# Fitting an antibody to a helical face of an ArsR regulator

How do you hold on to a surface that mixes oily side chains with charges and amides? Burying a leucine tends to pay, but burying an aspartate or an arginine costs water, and something has to replace it. That was the problem posed by this largely helical site on an ArsR-family DNA-binding transcriptional regulator from Micrococcales.

The target sequence: MIWSQSGKTREIDLQVRTLAHPGRSELRLDAVLSALSDPVRRQIVSQLADVPGEQACSAFQLPVSKSTSTHHFRVLREAGVIEQHYRGTAILNSLRAADLEAQFPGLLRAVLQAAIKEASATATAARPQAGQLNAEV

The starting antibody Fv: VH: EVQLVESGGGLVKPGGSLRLSCAASGYNPYPPQFHWVRQAPGKGLEWIGYISPTNGSTHYNEKFKTRFTISVDKAKNSAYLQMNSLRAEDTAVYYCTRAIGFFRVFLYWGQGTLVTVSS VL: DIQMTQSPSSLSASVGDRVTITCRASEDIDGYLAWYQQKPGKVPKLLIYDASTLETGVPSRFSGTGSGTDYTLTISSLQPEDVATYFCQQAPNYLFTFGQGTKLEIK

A model of the two together, with the target as the first chain:
Amino acid sequence: MIWSQSGKTREIDLQVRTLAHPGRSELRLDAVLSALSDPVRRQIVSQLADVPGEQACSAFQLPVSKSTSTHHFRVLREAGVIEQHYRGTAILNSLRAADLEAQFPGLLRAVLQAAIKEASATATAARPQAGQLNAEV
Amino acid sequence: EVQLVESGGGLVKPGGSLRLSCAASGYNPYPPQFHWVRQAPGKGLEWIGYISPTNGSTHYNEKFKTRFTISVDKAKNSAYLQMNSLRAEDTAVYYCTRAIGFFRVFLYWGQGTLVTVSS
Amino acid sequence: DIQMTQSPSSLSASVGDRVTITCRASEDIDGYLAWYQQKPGKVPKLLIYDASTLETGVPSRFSGTGSGTDYTLTISSLQPEDVATYFCQQAPNYLFTFGQGTKLEIK
């Protein structure tokens, strides 16, 4: 839906296409857990959690195609894990950490902690084999 | 298993410069911040600053920001601490640490590299 | 900058004692506080984050409490291997500050 600024409604900025987001009270545990069950989506969330502020989709180096990346961002947005909005042609992403903490205390922290530990363990286990045979220096 | 290896420490004269390196090993899809923390012999921990590899932003303890510079080479998964105008009180073990920014904690620590500033 | 003041600076206790170390922030840090243990000759190790959450592998005799400006690390029954210097740490807006440390020794 596109709104005109000539009507001067402050609830909707019609100069920019809007993206649908669930409200804080509409966040569902099933949707949030499903959104966080994918390692690429956890990588997106972890990067957003690393520093304050918004990040453009172009700031992510993900191990999937651009079309697959777009799908992952949409899944996170529709679950209410991230917020997206347009700035010009770019989509800016931010983590809905306060909303997630209000509805599911401690959940996001536990998931991020587990994901980081799991990724570190996987990287360590793979390195000795690859380094010896594939001339990893 | 070691995930962080500091290097470049050694003896340097007052007024000199030294560049420390921190190599992070292994693939990590969650690139946490690189931090530098030092500990003078028999003293406490002192945070120097960090760089986020995501956007290159840096933050420094005010005490160091005129003399110390942190940089990152994402391709080498490495961070650097450039120290200039060194003084005797800069003698310390320098740790590279990785922080999970959301939790604001130092989870991974290297073994440290000793810098001695002496005539 | 937020200042972190630990008390006491040093502490001597017997095996089995309950040990309490406090950390006071110069302003409200809303529970974003971590505790580290540094054994002699070793690198620091995270014990507790978010004021009260135990890091994986940390013995259950360690606990953290507190809110606002006042935080406490408790060892319920001191063990010989707990000889270390303990540091608190906070990081408002990604500016990190350590307390000055508390040296813990066995009598």

Binder residues carry HC for heavy chain or LC for light chain, and all others belong to the target. Numbering runs sequentially along each chain. Every structure and outcome here was computed, and none was checked by experiment. A script made each mutant from the best design so far, which I'll call the baseline.

## 1. HC positions 27, 29, 31 and 103

The first mutant combined HC tyrosine 27 to asparagine, proline 29 to threonine, proline 31 to glutamate and phenylalanine 103 to proline. HC Tyr27 had grazed Ala123, HC Pro29 lay against Ala119, and HC Pro31 brushed Asp50. HC Phe103 rested on Arg109, Leu112 and Gln113.

In the prediction, this mutant seemed to bind less strongly than the baseline. No reliable pose emerged. Losing the phenyl ring was a plausible cause, but any of the edits could have contributed.

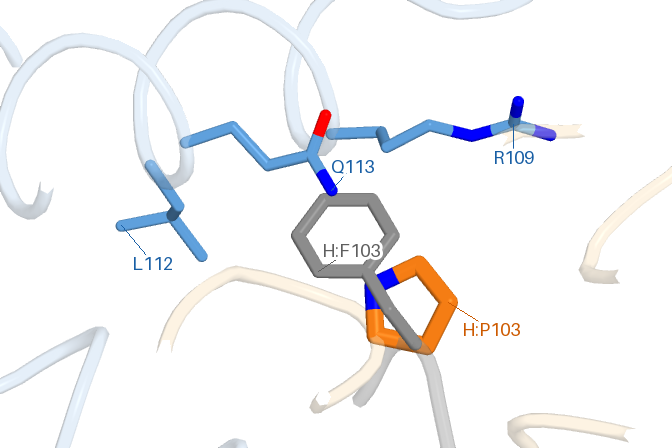
HC phenylalanine 103 to proline beside Arg109, Leu112 and Gln113, with the old side chain gray, the new one orange and the target's residues blue. Only one of the repeated predictions is pictured each time, with dashes for its possible hydrogen bonds; the text counts only contacts that most of the models share.

## 2. HC positions 55 and 101

Next came HC asparagine 55 to tyrosine and glycine 101 to tyrosine. HC Asn55 had just reached Val51, while HC Gly101 skimmed Ala49 and Asp50.

The pair made predicted binding weaker. Again the complex could not be placed with confidence. Perhaps a ring was too bulky where a small residue already met the target, though I can't say at which position.

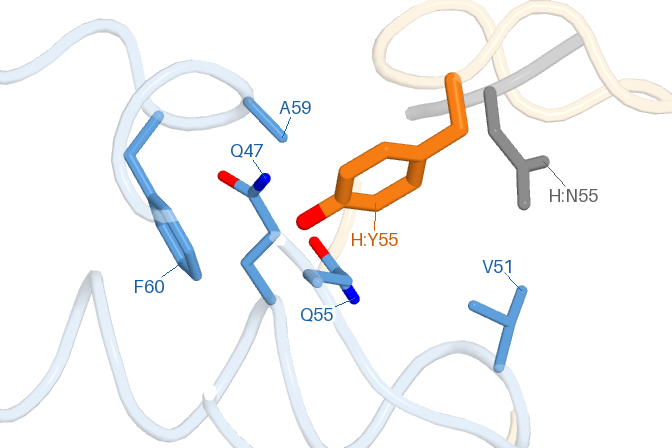
HC asparagine 55 to tyrosine, laid onto the baseline's pose, near Gln47, Val51, Gln55, Ala59 and Phe60.

## 3. LC position 56

Here was a lone edit, LC threonine 56 to alanine. The threonine had made glancing contact with Lys117.

Following this edit, the binder was predicted to bind about as strongly as before, and the baseline stayed. The pose shifted and the alanine had no steady partner. That peripheral touch had apparently been worth little.

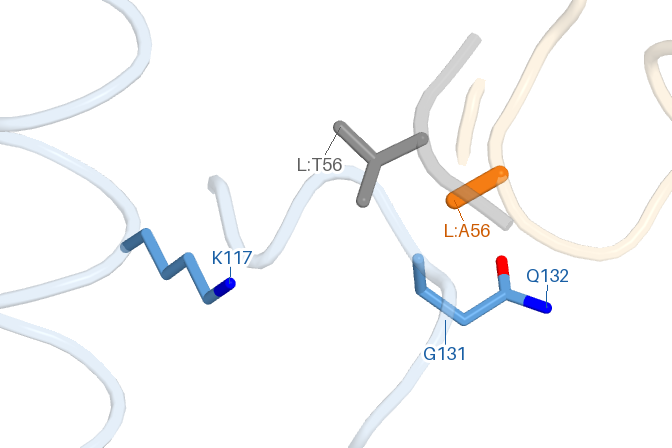
LC threonine 56 to alanine, with Lys117, Gly131 and Gln132.

## 4. HC position 32 and LC position 91

This mutant paired HC proline 32 to histidine with LC alanine 91 to glycine. Neither old residue had consistently touched the target.

As for this pair, the binder ended up binding better in the model, and both edits entered the baseline. HC His32 now lay against Gln47 and Asp50, while LC Gly91 stayed out of contact. A polar ring suits such polar neighbours, which made histidine the likelier contributor, although it was never tested alone.

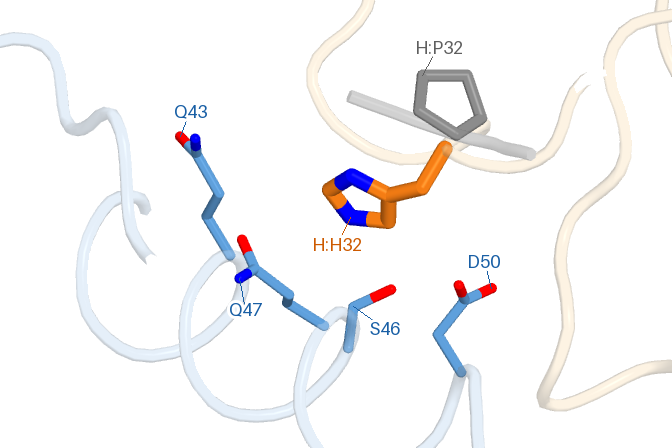
HC proline 32 to histidine, with the old binder laid onto the new pose, among Gln43, Ser46, Gln47 and Asp50.

## 5. HC position 33 and LC position 54

Now consider HC glutamine 33 to valine with LC leucine 54 to methionine. HC Gln33 had hydrogen-bonded to both the backbone and side chain of Asp50. LC Leu54 had no regular contact.

It seemed from the calculation that this mutant bound more strongly, so it became the baseline. HC Val33 merely leaned on Asp50, HC Ser52 lost its own bond to that aspartate, and LC Met54 found no partner. However, HC Phe102 gained contact with Leu95, and LC Tyr94 with Ala49. Better packing elsewhere may have outweighed the lost hydrogen bonds.

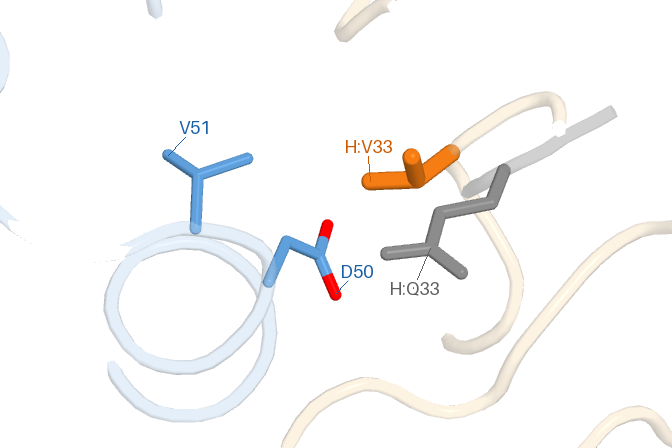
HC glutamine 33 to valine, facing Asp50 and Val51.

## 6. HC position 101

The edit was HC glycine 101 to leucine, in the third heavy-chain loop, where the glycine had lightly touched Ala49 and Asp50.

Leucine made predicted binding much weaker. It did meet Asp50 and Pro52, and HC Phe102 gained a backbone hydrogen bond to Ala49. But HC Phe102 left Leu95, HC Tyr50 left Val51, and LC Tyr94 lost its bond to the Ala49 backbone. I'd infer that bulk here displaced the neighbours, which would also fit the earlier tyrosine.

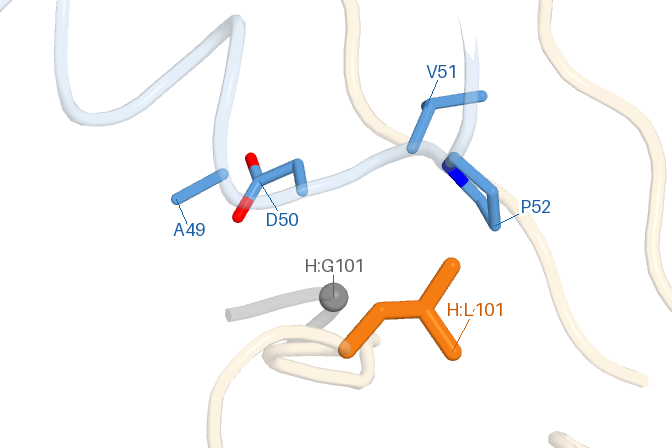
HC glycine 101 to leucine, beside Ala49, Asp50, Val51 and Pro52.

## 7. LC positions 49 and 94

This mutant carried LC tyrosine 49 to serine and tyrosine 94 to leucine. LC Tyr49 had only brushed Gln113. LC Tyr94 had covered the stretch from Ala49 to Pro52 and hydrogen-bonded to the Ala49 backbone.

Following these edits, the binder was expected to bind far more weakly. LC Ser49 still brushed Gln113, and LC Asp50 gained packing against Arg109, but LC Leu94 reached only Pro52. Leucine lacks both the flat ring and the hydroxyl, so this was probably the costlier edit.

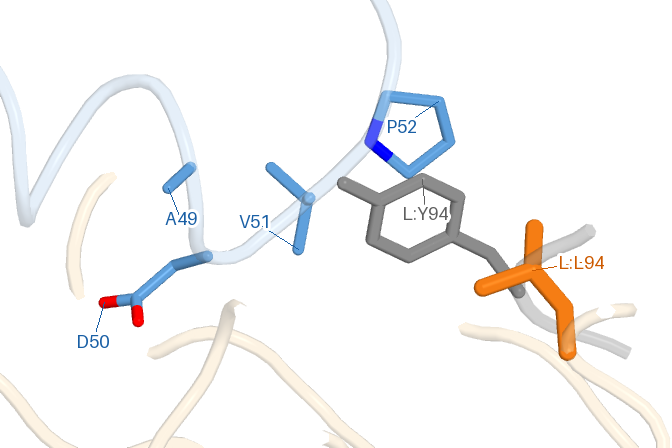
LC tyrosine 94 to leucine, against Ala49, Asp50, Val51 and Pro52.

## 8. HC position 57 and LC position 94

Then came HC serine 57 to threonine with LC tyrosine 94 to threonine. HC Ser57 had grazed Val51, and LC Tyr94 lay across Ala49 to Pro52, as we just saw.

With these two, the binder ended up far worse in predicted binding. There was no trustworthy pose to inspect. Threonine keeps a hydroxyl but has little of tyrosine's reach, which again suggested a need for the long aromatic, without clearing the other edit.

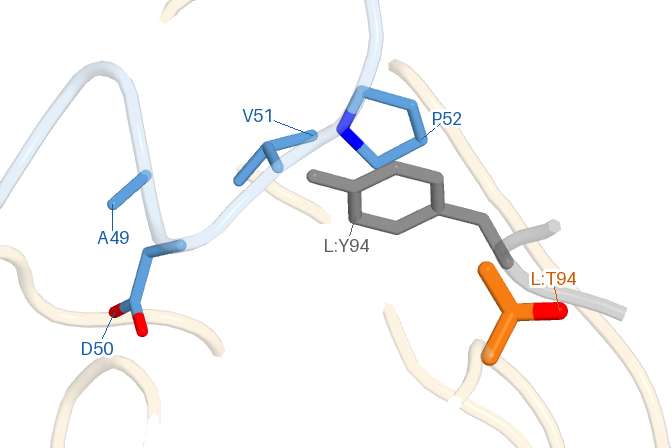
LC tyrosine 94 to threonine, with Ala49, Asp50, Val51 and Pro52.

## 9. HC positions 29, 30 and 50, and LC position 32

Here HC proline 29 to lysine, tyrosine 30 to leucine and tyrosine 50 to asparagine joined LC tyrosine 32 to glutamate. HC Pro29 had skimmed Gln43, and HC Tyr30 nestled among Gln43, Ser46, Ala115, Ile116 and Ala119. HC Tyr50 rested on Val51, and LC Tyr32 lay against Arg109 and hydrogen-bonded to it.

The modelled mutant seemed to bind far less strongly than the baseline. Its placement was uncertain. Removing three tyrosines probably stripped away too much contact surface, but the blame couldn't be divided.

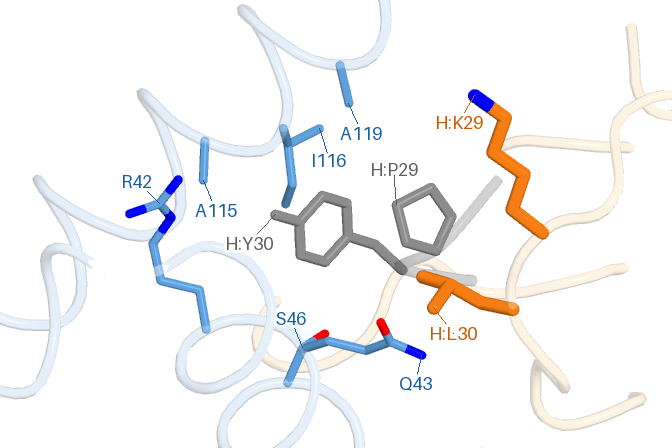
HC tyrosine 30 to leucine and proline 29 to lysine, laid onto the baseline's pose, near Arg42, Gln43, Ser46, Ala115, Ile116 and Ala119.

## 10. HC position 29

What about HC proline 29 to glutamine on its own? The proline had been at the very edge of contact with Gln43.

Glutamine made predicted binding stronger, and it joined the baseline. It touched Gln43 just as lightly, and HC Thr54 lost contact with Gln47, so the contacts didn't explain the gain.

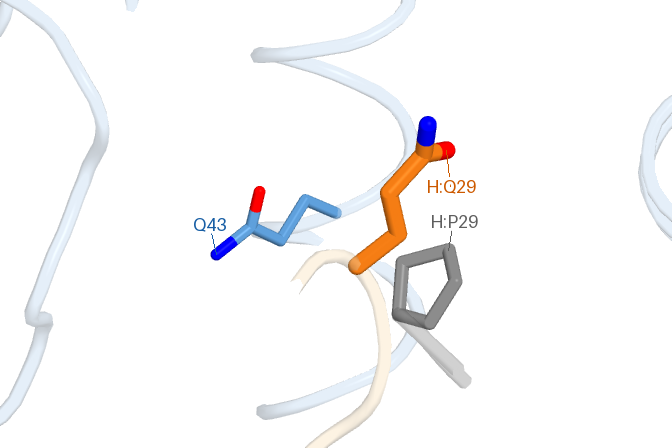
HC proline 29 to glutamine, next to Gln43.

## 11. HC positions 31 and 33, and LC positions 31 and 92

This mutant combined HC proline 31 to valine and valine 33 to glutamine, a reversion, with LC glycine 31 to asparagine and proline 92 to lysine. HC Pro31 had rested on Gln47, and HC Val33 on Asp50 and Val51. Neither light-chain residue had a steady contact.

Following these edits, the binder was computed to bind more strongly, and all four were carried forward. The pose shifted. Of the new residues, only HC Gln33 held the target, bonding to the Asp50 backbone. HC Tyr50 left Val51, but hydrogen bonds appeared from HC Gln29 to the Pro39 backbone, HC Tyr30 to Arg42, and HC His32 to Ser46. Perhaps the first heavy-chain loop, relieved of a proline, settled better against the helix, though no edit was isolated.

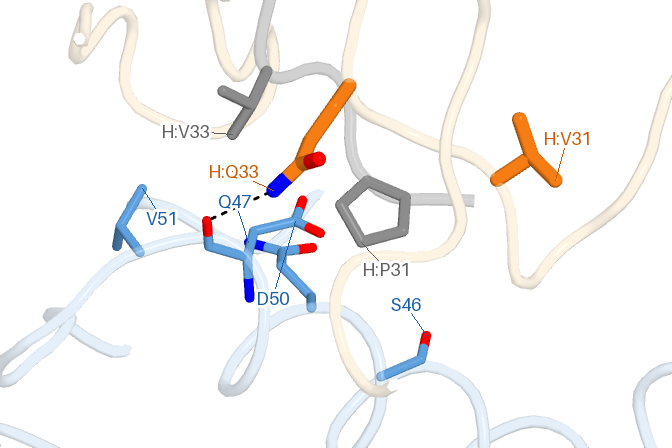
HC valine 33 to glutamine and proline 31 to valine, with Ser46, Gln47, Asp50 and Val51.

## 12. HC positions 29, 102 and 107, and LC position 56

The edits were HC glutamine 29 to histidine, phenylalanine 102 to tryptophan and leucine 107 to glutamine, plus LC threonine 56 to tyrosine. HC Gln29 had bonded to the Pro39 backbone, and HC Phe102 sat among Ala49, Leu95, Leu108, Arg109 and Leu112. HC Leu107 grazed Ser120, and LC Thr56 grazed Lys117.

As for this set, predicted binding ended up far worse. HC Trp102 reached Ala97 but lost Leu108 and Arg109. HC His29 lay on Gln43, and the bonds to Pro39, Arg42 and Ser46 vanished. HC Gln107 still grazed Ser120, while LC Tyr56 met Ala121. An oversized ring, a disturbed first loop, or both could have been responsible.

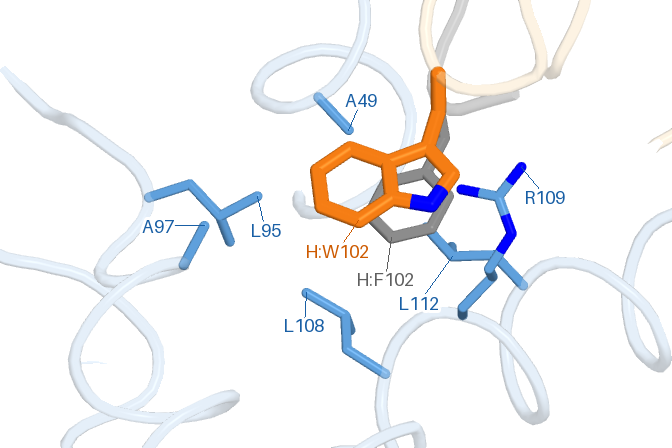
HC phenylalanine 102 to tryptophan, among Ala49, Leu95, Ala97, Leu108, Arg109 and Leu112.

## 13. HC position 54

Take HC threonine 54 to isoleucine, where the threonine had leaned on Gln47.

It seemed, in the model, that this mutant bound less strongly than the baseline. Isoleucine kept Gln47 and added Asp50, and HC Tyr30 picked up Ser46. More contact evidently wasn't enough, possibly because hydrocarbon shielded a carboxylate from water without offering it a hydrogen bond.

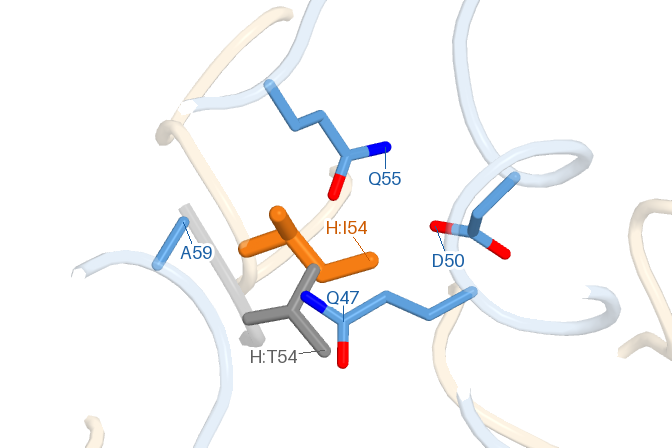
HC threonine 54 to isoleucine, near Gln47, Asp50, Gln55 and Ala59.

## 14. HC positions 57 and 99

This mutant joined HC serine 57 to alanine with alanine 99 to glycine. HC Ser57 had lightly touched Val51, and HC Ala99 had no lasting contact.

The edits made computed binding weaker. HC Ala57 and HC Tyr50 settled on Val51, and HC Gly99 stayed clear of the target. Despite some added packing on Gln43 and Ser46, HC Tyr50 lost its bond to the Asp50 backbone and HC Phe102 left Leu95. Those losses may have mattered more, whichever edit caused them.

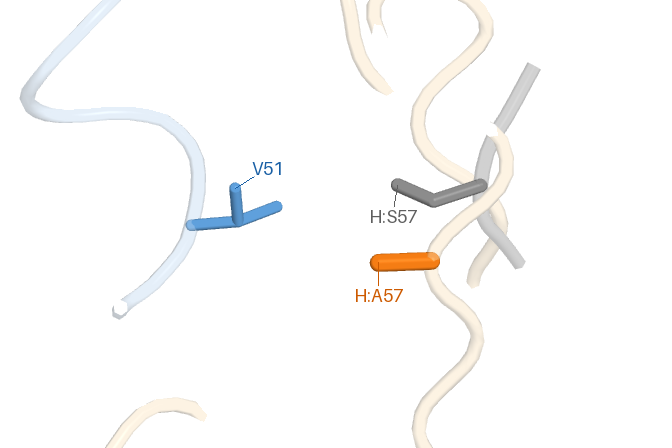
HC serine 57 to alanine, beside Val51.

## 15. HC position 103

Next was HC phenylalanine 103 to serine. The ring had spanned Arg109, Leu112, Gln113 and Ile116 along one helix.

Following this edit, the binder was predicted to bind far more weakly. Serine scarcely reached Gln113 and Ile116. HC Gly101 gained a backbone bond to Asp50, but the bonds to Pro39, Arg42 and Ser46 disappeared. The ring probably both covered a greasy patch and steadied the wider interface, consistent with the earlier proline mutant.

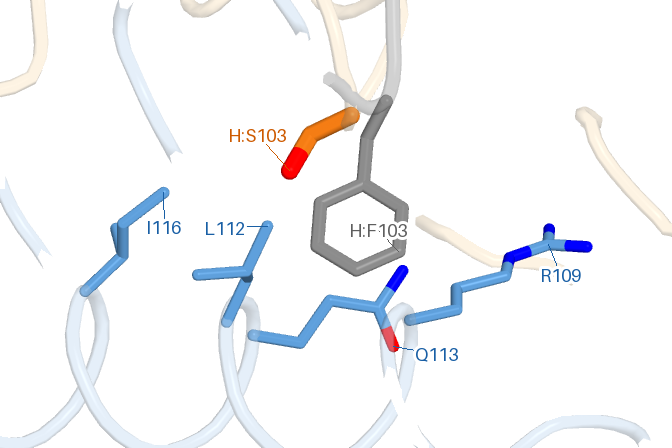
HC phenylalanine 103 to serine, facing Arg109, Leu112, Gln113 and Ile116.

## 16. LC position 53

Here the edit was LC threonine 53 to isoleucine. The threonine had lain against Gln113 and hydrogen-bonded to it.

With isoleucine, the binder ended up binding worse in the prediction. The packing remained and HC Tyr50 regained Val51, but the hydrogen bond was gone. The target's amide apparently preferred a hydroxyl partner.

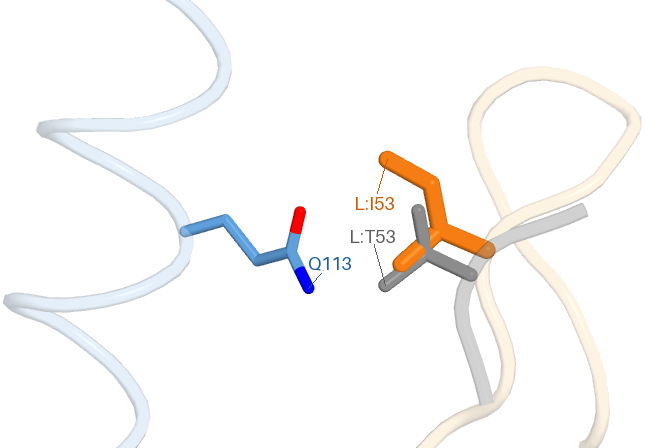
LC threonine 53 to isoleucine, against Gln113.

## What the predictions favored

The best design overall was mutant 11, predicted to bind far better than the start, with a confidently modelled interface. It carried HC Gln29, Val31 and His32, and LC Asn31, Met54, Gly91 and Lys92.

Its sequence: VH: EVQLVESGGGLVKPGGSLRLSCAASGYNQYVHQFHWVRQAPGKGLEWIGYISPTNGSTHYNEKFKTRFTISVDKAKNSAYLQMNSLRAEDTAVYYCTRAIGFFRVFLYWGQGTLVTVSS VL: DIQMTQSPSSLSASVGDRVTITCRASEDIDNYLAWYQQKPGKVPKLLIYDASTMETGVPSRFSGTGSGTDYTLTISSLQPEDVATYFCQQGKNYLFTFGQGTKLEIK

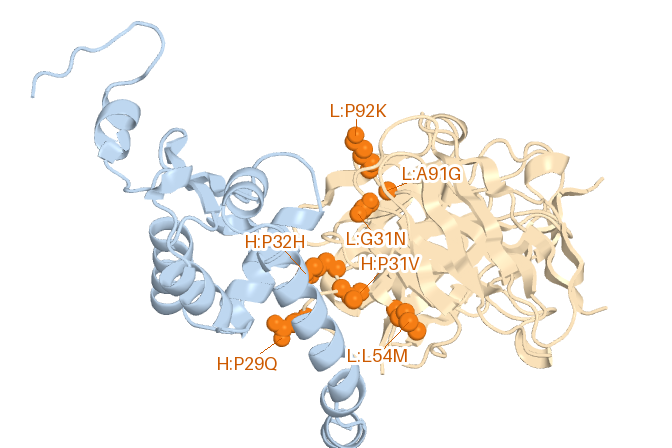
The whole final complex, with the target pale blue, the binder pale orange and the side chains that differ from the start as orange spheres.

So what did this target want? The predictions favored aromatics on its nonpolar patches: HC Phe102 among Ala49, Leu95, Leu108 and Leu112, HC Phe103 along Arg109 to Ile116, HC Tyr30 over Ala115, Ile116 and Ala119, and LC Tyr94 across Ala49 to Pro52. Of these, only HC Phe103 was tested alone.

Around them, the models favored polar partners. HC Gln29, Tyr30 and His32 bonded to the Pro39 backbone, Arg42 and Ser46. HC Gln33, Tyr50 and Ser52 surrounded Asp50, although valine had also served at HC 33. LC Asp50 formed a salt bridge with Arg109, and LC Thr53 bonded to Gln113.

The predictions argued against shrinking the aromatics, adding bulk at HC Gly101, or putting isoleucine where HC Thr54 and LC Thr53 faced polar side chains. They favored a binder that laid rings on the greasy patches, kept glycine where space seemed tight, and met the polar rim with hydrogen bonds.